# Side-chain swaps in a minibinder against an Elysia marginata helicase

The target was an ATP-dependent DNA helicase from Elysia marginata, possibly a single domain of it.

Target sequence: MNRKKRTDSIKVGLINARSVCNKAALIFDYLTENDFDIFFVTETWVQNNDEPILAQVVPEDYDYLVQCRHGNSGGGIMVIFKDNFNMKKAVAIQYKSFELLEVTTTVSNQLVRFLTIYRPPPSKKNKLTFTMFKDEFQNFAMEKKSL

Starting minibinder: MREEYAVRPTRDARGRPTAEITPLRSEDDDDDDLAAAPVPVPGPPGSPLTDILVQLVAGDAAAMAELVLRLFARR

Predicted starting complex, target first:
Amino acid sequence: MNRKKRTDSIKVGLINARSVCNKAALIFDYLTENDFDIFFVTETWVQNNDEPILAQVVPEDYDYLVQCRHGNSGGGIMVIFKDNFNMKKAVAIQYKSFELLEVTTTVSNQLVRFLTIYRPPPSKKNKLTFTMFKDEFQNFAMEKKSL
Amino acid sequence: MREEYAVRPTRDARGRPTAEITPLRSEDDDDDDLAAAPVPVPGPPGSPLTDILVQLVAGDAAAMAELVLRLFARR
Repeated sequence: MNRKKRTDSIKVGLINARSVCNKAALIFDYLTENDFDIFFVTETWVQNNDEPILAQVVPEDYDYLVQCRHGNSGGGIMVIFKDNFNMKKAVAIQYKSFELLEVTTTVSNQLVRFLTIYRPPPSKKNKLTFTMFKDEFQNFAMEKKSL
Repeated sequence: MREEYAVRPTRDARGRPTAEITPLRSEDDDDDDLAAAPVPVPGPPGSPLTDILVQLVAGDAAAMAELVLRLFARR
């Protein structure tokens, strides 16, 4: 195990992809050139039948976790991380107004929980108002508390 | 949009797990109506858990962050 490791600091990247499959080579290059430890991607636009393609986007010494948007195109959240992280998917959920992916891992002997929320822009056409987000997020928070 | 951060788990003045988050680089010519900056949330007393809120929203980013922190992360 000669892999170099920073146990007290990790490098984290964030990108809004607007289609992982269409930008696979760019994402692969960006990830490997910057040597991110953990890399979050929103608007993946990945559907359930695209998972084999995701394995081609992810470098060999990395793993990934994904929450696909069910039923409609657009959206989706994924995390790509070096395979020396023991990353666990704790929550993956989809509402009309937002998507959420919660993952946990250990960094410097501390449990760290990354809570990624993506809310599509509101418009009159899509009726994804702030009030809808507030109501849906309150329902999510109440369900988690009662569980 | 491209955002890069160094994340270092640490403890606050009360000894609760939290994180230091240092921006490393951001692309100025990216889609900039998204709020992508991670926000550390100190964990509950006695828990080793550190919460980091990663939020990507278009528009109303401040109202969204405040609501999420108030309802979900509670301090």

All structures and changes in binding were predicted by computation, and none was checked experimentally.

## 1. D31E/I52Y/Q55D

Binder Ile52, in the fourth strand, packed against target Val112 and Phe114 and formed backbone hydrogen bonds with Arg113 and Leu115. Binder Asp31 and Gln55 only grazed target Arg18 and Ile117, respectively. The predicted effect was strongly negative, and no reliable pose emerged. Tyrosine may have been too bulky at 52, although the swaps were not separated.

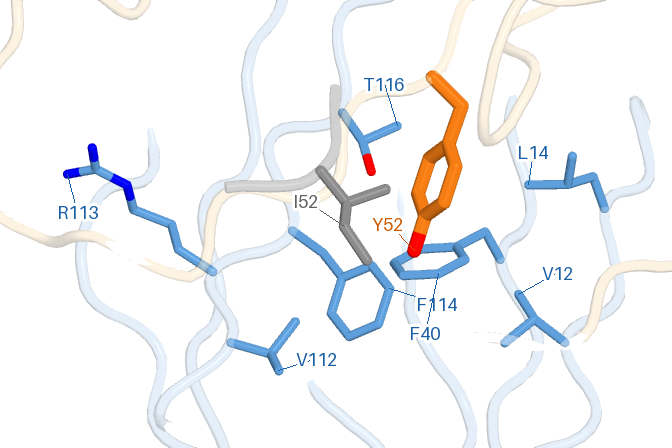
I52Y near target Val112 and Phe114, with the old side chain gray, the new one orange and target residues blue. Throughout, dashed lines are the polar contacts of just the one model drawn; the text follows the consensus of the predictions, so the two can differ.

## 2. P17S/I52D/L56F

Alongside Ile52, this variant changed binder Leu56, backbone-bonded to target Ile117, and binder Pro17, which brushed target Gln110. It was predicted to impair binding severely and could not be placed with confidence. Aspartate at 52 would put a charge against hydrophobic side chains, one plausible cause.

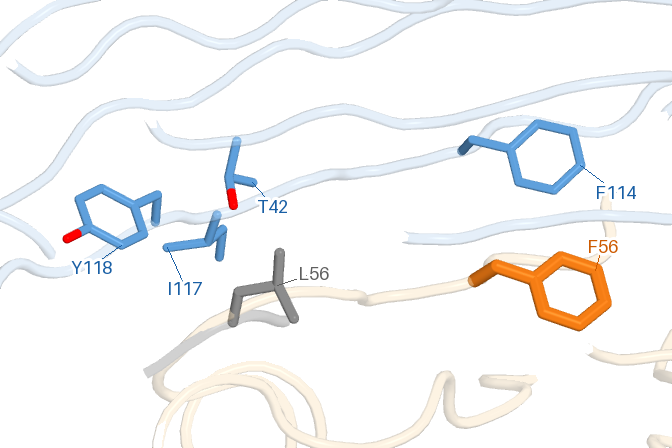
L56F near target Thr42, Ile117 and Tyr118.

## 3. A63P

Binder Ala63, early in the helix, rested on target Phe130. The swap was predicted to improve binding, and this variant became the current lead. Pro63 made only light contact with Phe130, so contacts did not explain the gain. Proline may have stiffened the start of the helix.

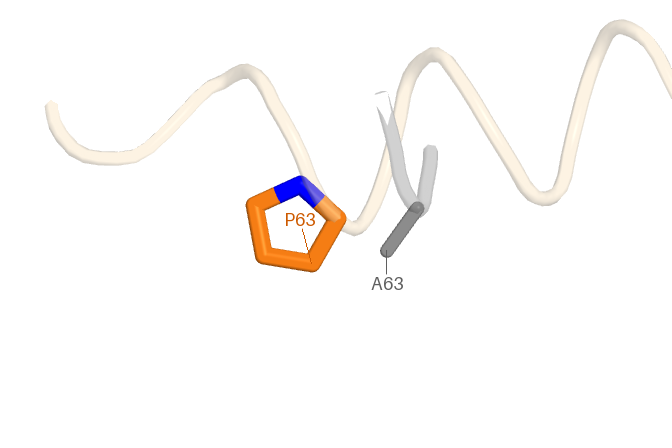
A63P, with no target residue close enough to be drawn.

## 4. R8A

Binder Arg8, in the first strand, lay against target Asp8 and Ser9 and formed a salt bridge with the aspartate. Its replacement was predicted to be highly damaging, leaving no dependable pose. Alanine has neither charge nor reach, which suggests that the salt bridge helped anchor this strand.

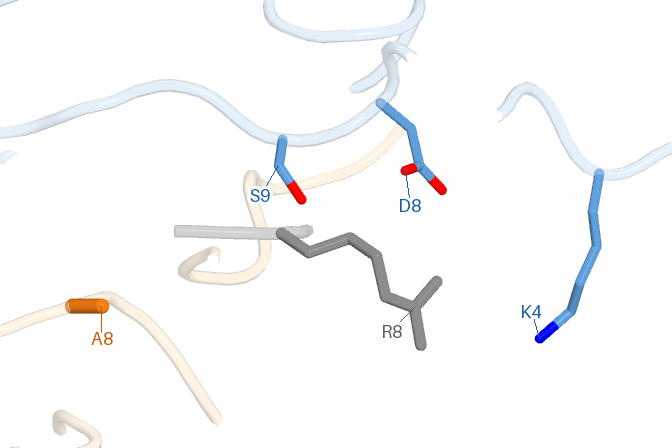
R8A near target Lys4, Asp8 and Ser9.

## 5. E4F/R8I/R75Y

Binder Glu4 hydrogen-bonded to target Tyr30 and packed against Phe36, binder Arg8 held its salt bridge, and binder Arg75 skimmed target Lys145. The predicted effect was sharply negative, with no settled pose. Losing Arg8 may have sufficed, though phenylalanine at 4 also could not keep the hydrogen bond.

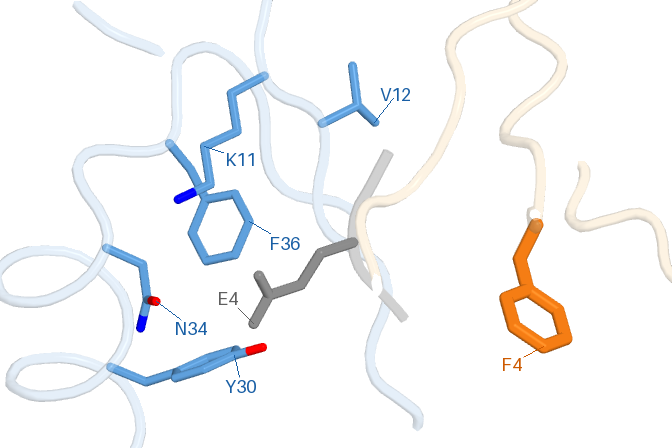
E4F near target Tyr30, Asn34 and Phe36.

## 6. R8Y/Q55R

Binder Arg8, the partner of target Asp8, was changed together with Gln55, which lightly touched target Leu14 and Ile117. The pair was predicted to impair binding greatly, and no credible complex formed. Tyrosine is large but uncharged, so bulk apparently could not replace the salt bridge, though Q55R may have contributed.

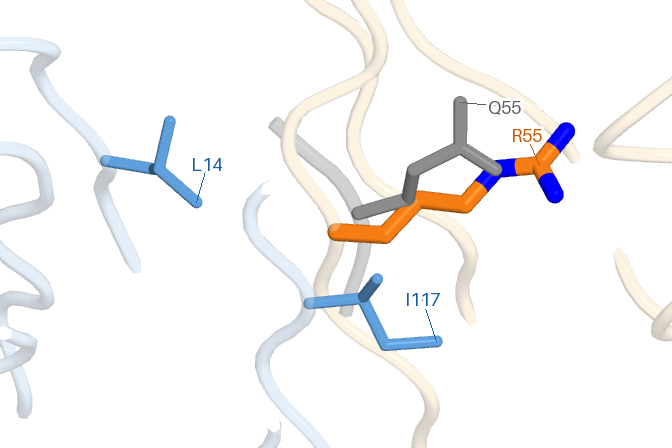
Q55R near target Leu14 and Ile117.

## 7. Y5H

Binder Tyr5 paired with target Val12 through a backbone hydrogen bond. Histidine here was predicted to be very damaging and gave no trustworthy pose. The backbone contact does not explain this; a smaller, more polar ring may have supported the first strand less well.

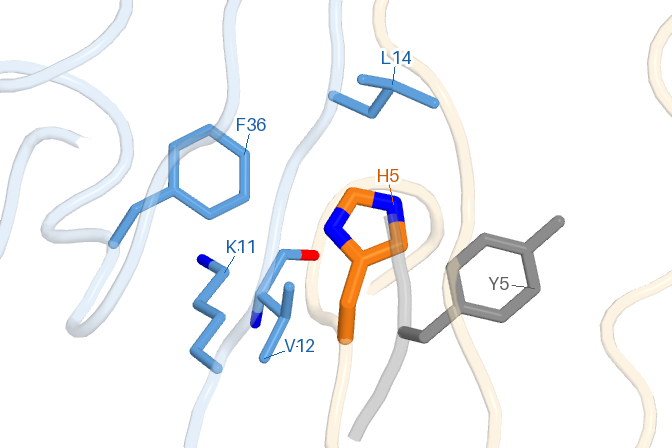
Y5H near target Val12, Leu14 and Phe36.

## 8. Y5F/T18Q/V68I

Besides Tyr5, this variant altered binder Thr18, which grazed target Gln110, and helical Val68, which packed against target Phe133 and Phe137. The predicted effect was negative. Phe5 kept the backbone bond and packed on Val12, Gln18 made no stable contact, and Ile68 met Ile117 and Phe137 but left Phe133. Binder Pro9, Leu49 and Thr50 lost contacts with target Val112, Arg113 and Gln110, respectively, suggesting a looser fit along that stretch.

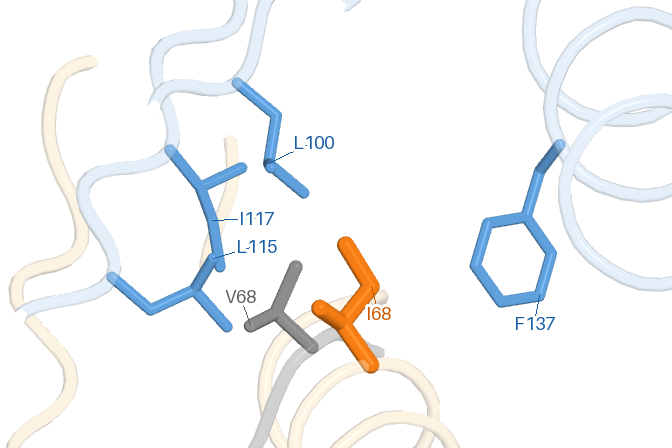
V68I near target Leu115, Ile117 and Phe137.

## 9. P9L/L24R

Binder Pro9 nestled against target Val107, Gln110 and Val112, while second-strand Leu24 lay along target Lys11. The swaps were predicted to impair binding heavily, and the pose became uncertain. Arginine might repel Lys11, and leucine might fit poorly where the compact proline had been.

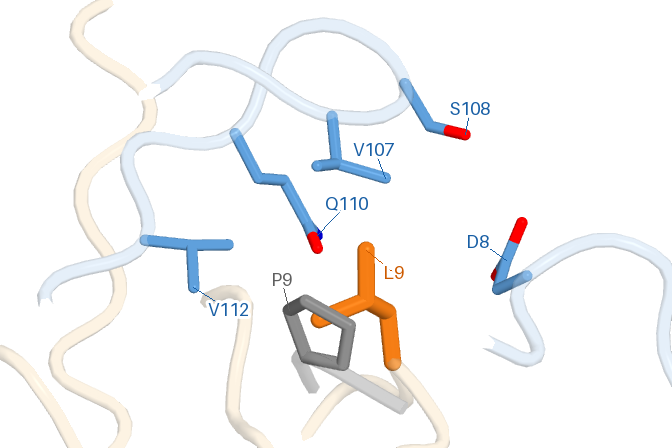
P9L near target Val107, Gln110 and Val112.

## 10. R8L/L49M

Binder Leu49 packed against target Leu111, Val112 and Arg113, and binder Arg8 paired with target Asp8. A large negative effect was predicted, without a reliable pose. Methionine is a mild substitute for leucine, so the missing positive charge at 8 was the likelier cause.

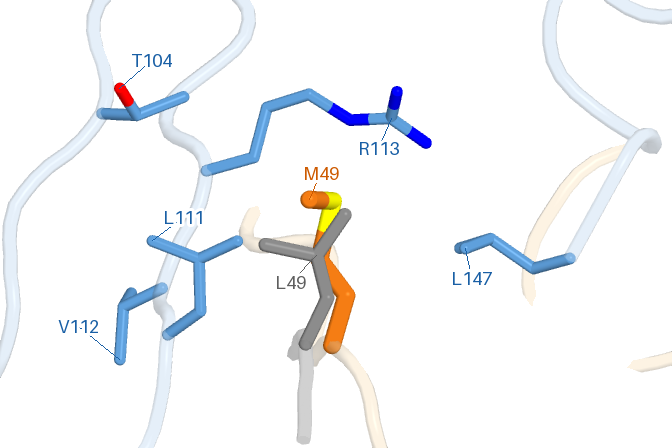
L49M near target Leu111, Val112 and Arg113.

## 11. V7W/P9E/F72Y

Binder Val7 was backbone-bonded to target Ile10 and packed on Val12, and binder Pro9 sat against target Val107, Gln110 and Val112. In the binder helix, Phe72 contacted target Leu115, Phe137, Phe140 and Ala141. The combination was predicted to be severely damaging and yielded no clear pose. Each swap added bulk or polarity at a largely hydrophobic contact, so any could have been responsible.

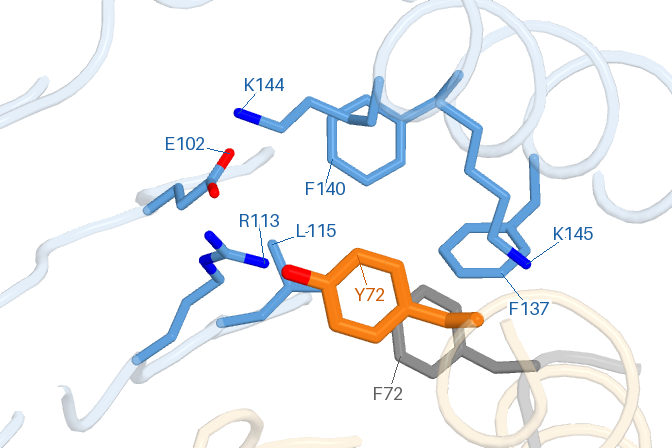
F72Y near target Leu115, Phe137 and Phe140.

## 12. V41I/G59D

Binder Val41 and Gly59 lay in loops, and neither touched the target consistently. The swaps were predicted to be advantageous and were carried into the current lead. Ile41 just reached target Leu115, while Asp59 made no lasting contact. Binder Pro63 and Met64 gained packing on target Phe130 and Ile117, whereas binder Leu67 and Val68 lost it on target Phe130 and Phe133, respectively. The benefit may have come indirectly, from a reseated helix.

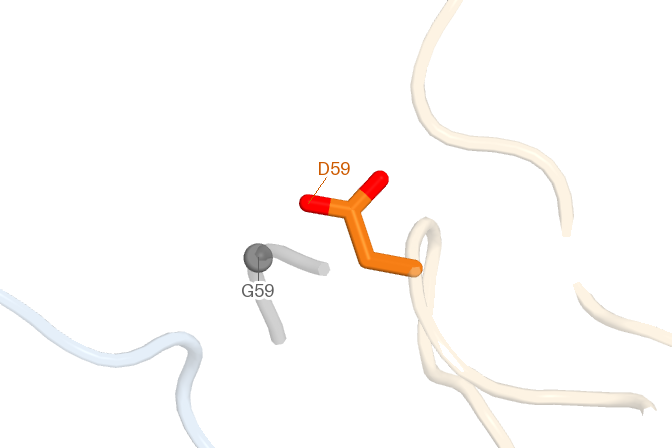
G59D, with no target residue near enough to be shown.

## 13. L24R/L56M/L67A

Three binder leucines were replaced: Leu24 on target Lys11, Leu56 on target Leu14 and Thr42 with a backbone bond to Ile117, and Leu67 on target Phe133 and Lys134. The predicted effect was strongly negative, with no convincing pose. Arginine again threatened to repel Lys11, and alanine probably left a gap beneath the helix.

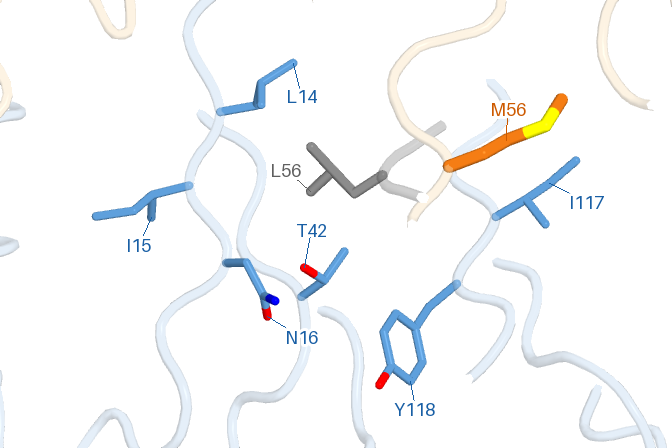
L56M near target Leu14, Thr42 and Ile117.

## 14. P38L/L69R/F72L

Binder Pro38, in the third strand, brushed target Leu14, and binder Leu69 had no regular contact. Binder Phe72 packed against target Leu115, Phe137, Phe140, Ala141 and Lys144. The predicted effect was positive, and all three swaps entered the current lead.

Leu38 packed on target Val12, Arg69 stayed clear, and Leu72 only grazed Leu115. Binder Leu34 gained packing on target Asn16, and binder Leu56 a backbone bond to target Arg119, while binder Tyr5 and Leu71 lost contacts with target Leu14 and Lys145. Better strand contacts may have outweighed the lost aromatic packing, but no swap was isolated.

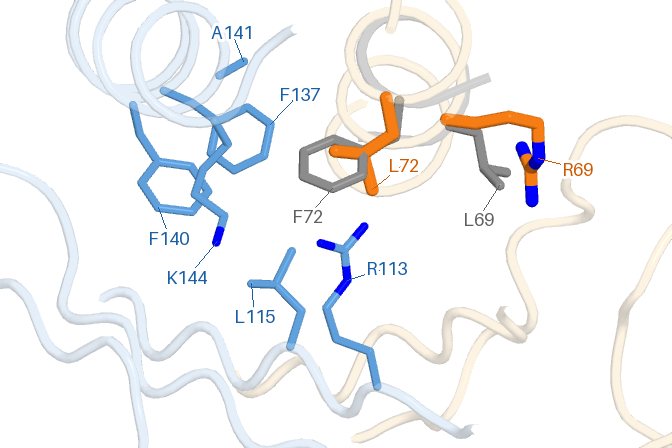
F72L and L69R, with target Leu115, Phe137 and Phe140.

## 15. L34E/Q55L

Binder Leu34, in a loop, packed against target Asn16 and Tyr118, while binder Gln55 skimmed target Leu14 and Ile117. This variant was predicted to impair binding. Leu55 packed on Ile117, but Glu34 lost steady contact, perhaps because its charge favored solvent. Binder Asp59 lost a backbone hydrogen bond to target Arg119, binder Asp60 left target Phe130, and binder Met64 traded Ile117 for Phe130.

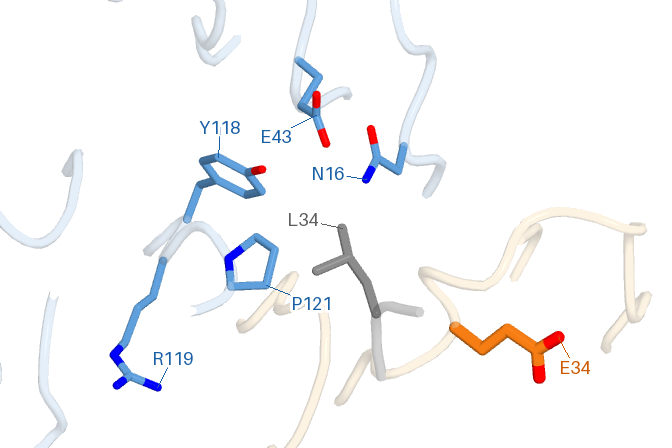
L34E near target Asn16, Glu43 and Tyr118.

## 16. V57A/L67K

Binder Val57 rested on target Arg119, and binder Leu67 on target Phe130, Phe133 and Lys134. The swaps were predicted to be damaging. Ala57 scarcely reached Arg119, Lys67 made no stable contact, and binder Asp59 and Asp60 lost their holds on Arg119 and Phe130. Lysine was probably ill suited to an aromatic patch bordered by another lysine.

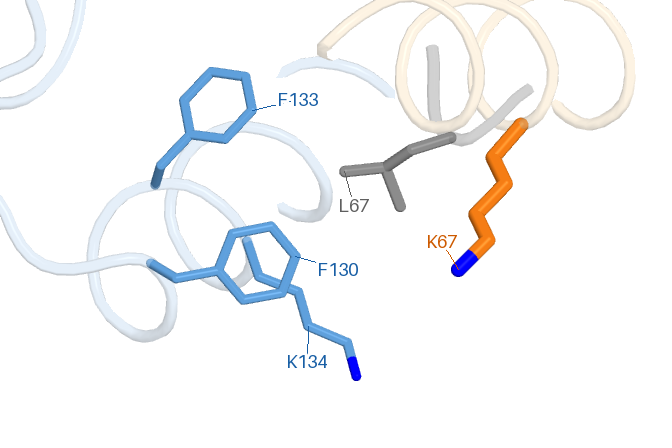
L67K near target Phe130, Phe133 and Lys134.

## 17. E3D/V57S

Binder Glu3 was backbone-bonded to target Leu14, and binder Val57 packed on target Arg119. A negative effect was predicted. Asp3 kept its bond, and binder Tyr5 and Leu38 gained packing on Leu14. However, Ser57 lost contact, and binder Leu56 and Asp59 lost their hydrogen bonds to Arg119. Like alanine, serine may have been too small to steady this end of the strand.

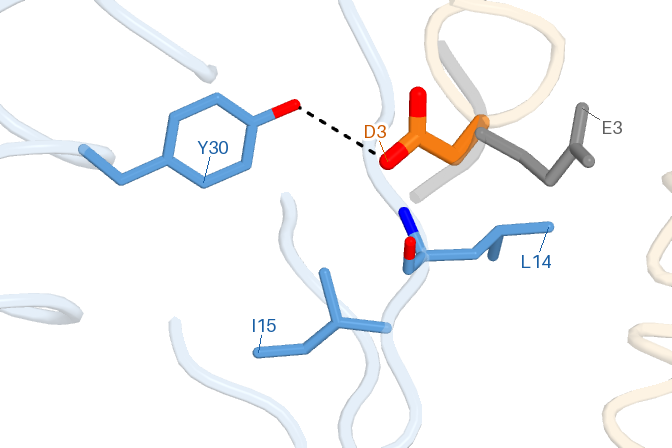
E3D near target Leu14, Ile15 and Tyr30.

## The final design and what the predictions favor

Variant 14 was the best overall, carrying P38L/V41I/G59D/A63P/L69R/F72L. Its interface was modelled with confidence, and it was predicted to bind far better than the starting design.

Final minibinder: MREEYAVRPTRDARGRPTAEITPLRSEDDDDDDLAAALVPIPGPPGSPLTDILVQLVADDAAPMAELVRRLLARR

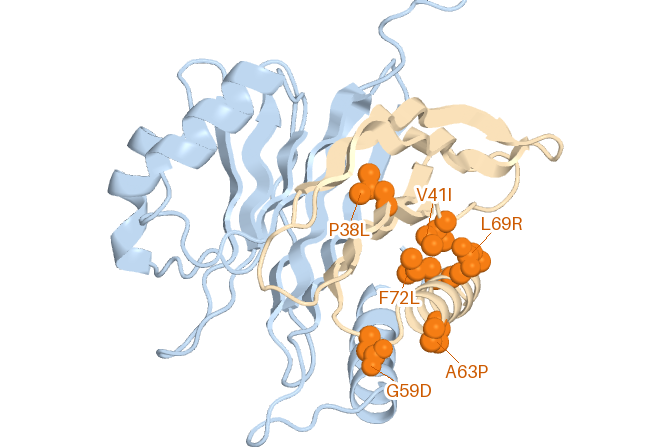
The whole final complex, with the target pale blue, the binder pale orange and side chains that differ from the start as orange spheres.

The predictions favor two binder strands that pair with the target backbone: positions 3, 5 and 7 along target Ile10 to Leu14, and positions 50 to 56 along target Leu111 to Arg119. Aliphatic side chains suit binder positions 7, 38, 52, 54 and 56, facing target Val12, Leu14, Val112 and Phe114. Leucine at 34 and valine at 57 suit target Tyr118 and Arg119. On the helix, Pro63 is favored, and hydrophobic residues at 64, 67, 68 and 71 cover target Phe130, Phe133 and Phe137; position 72 need not be aromatic.

At the edges, the predictions favor binder Arg8 opposite target Asp8 and Tyr5 over histidine, both supported by single swaps. Binder Glu4 complements target Tyr30, and binder Asp51 and Asp60 form salt bridges with target Arg113 and Arg119. Combined swaps argue, less firmly, against charges at binder positions 24, 34, 52 and 67, extra bulk at 7 and 52, a smaller residue at 57, and replacing Pro9.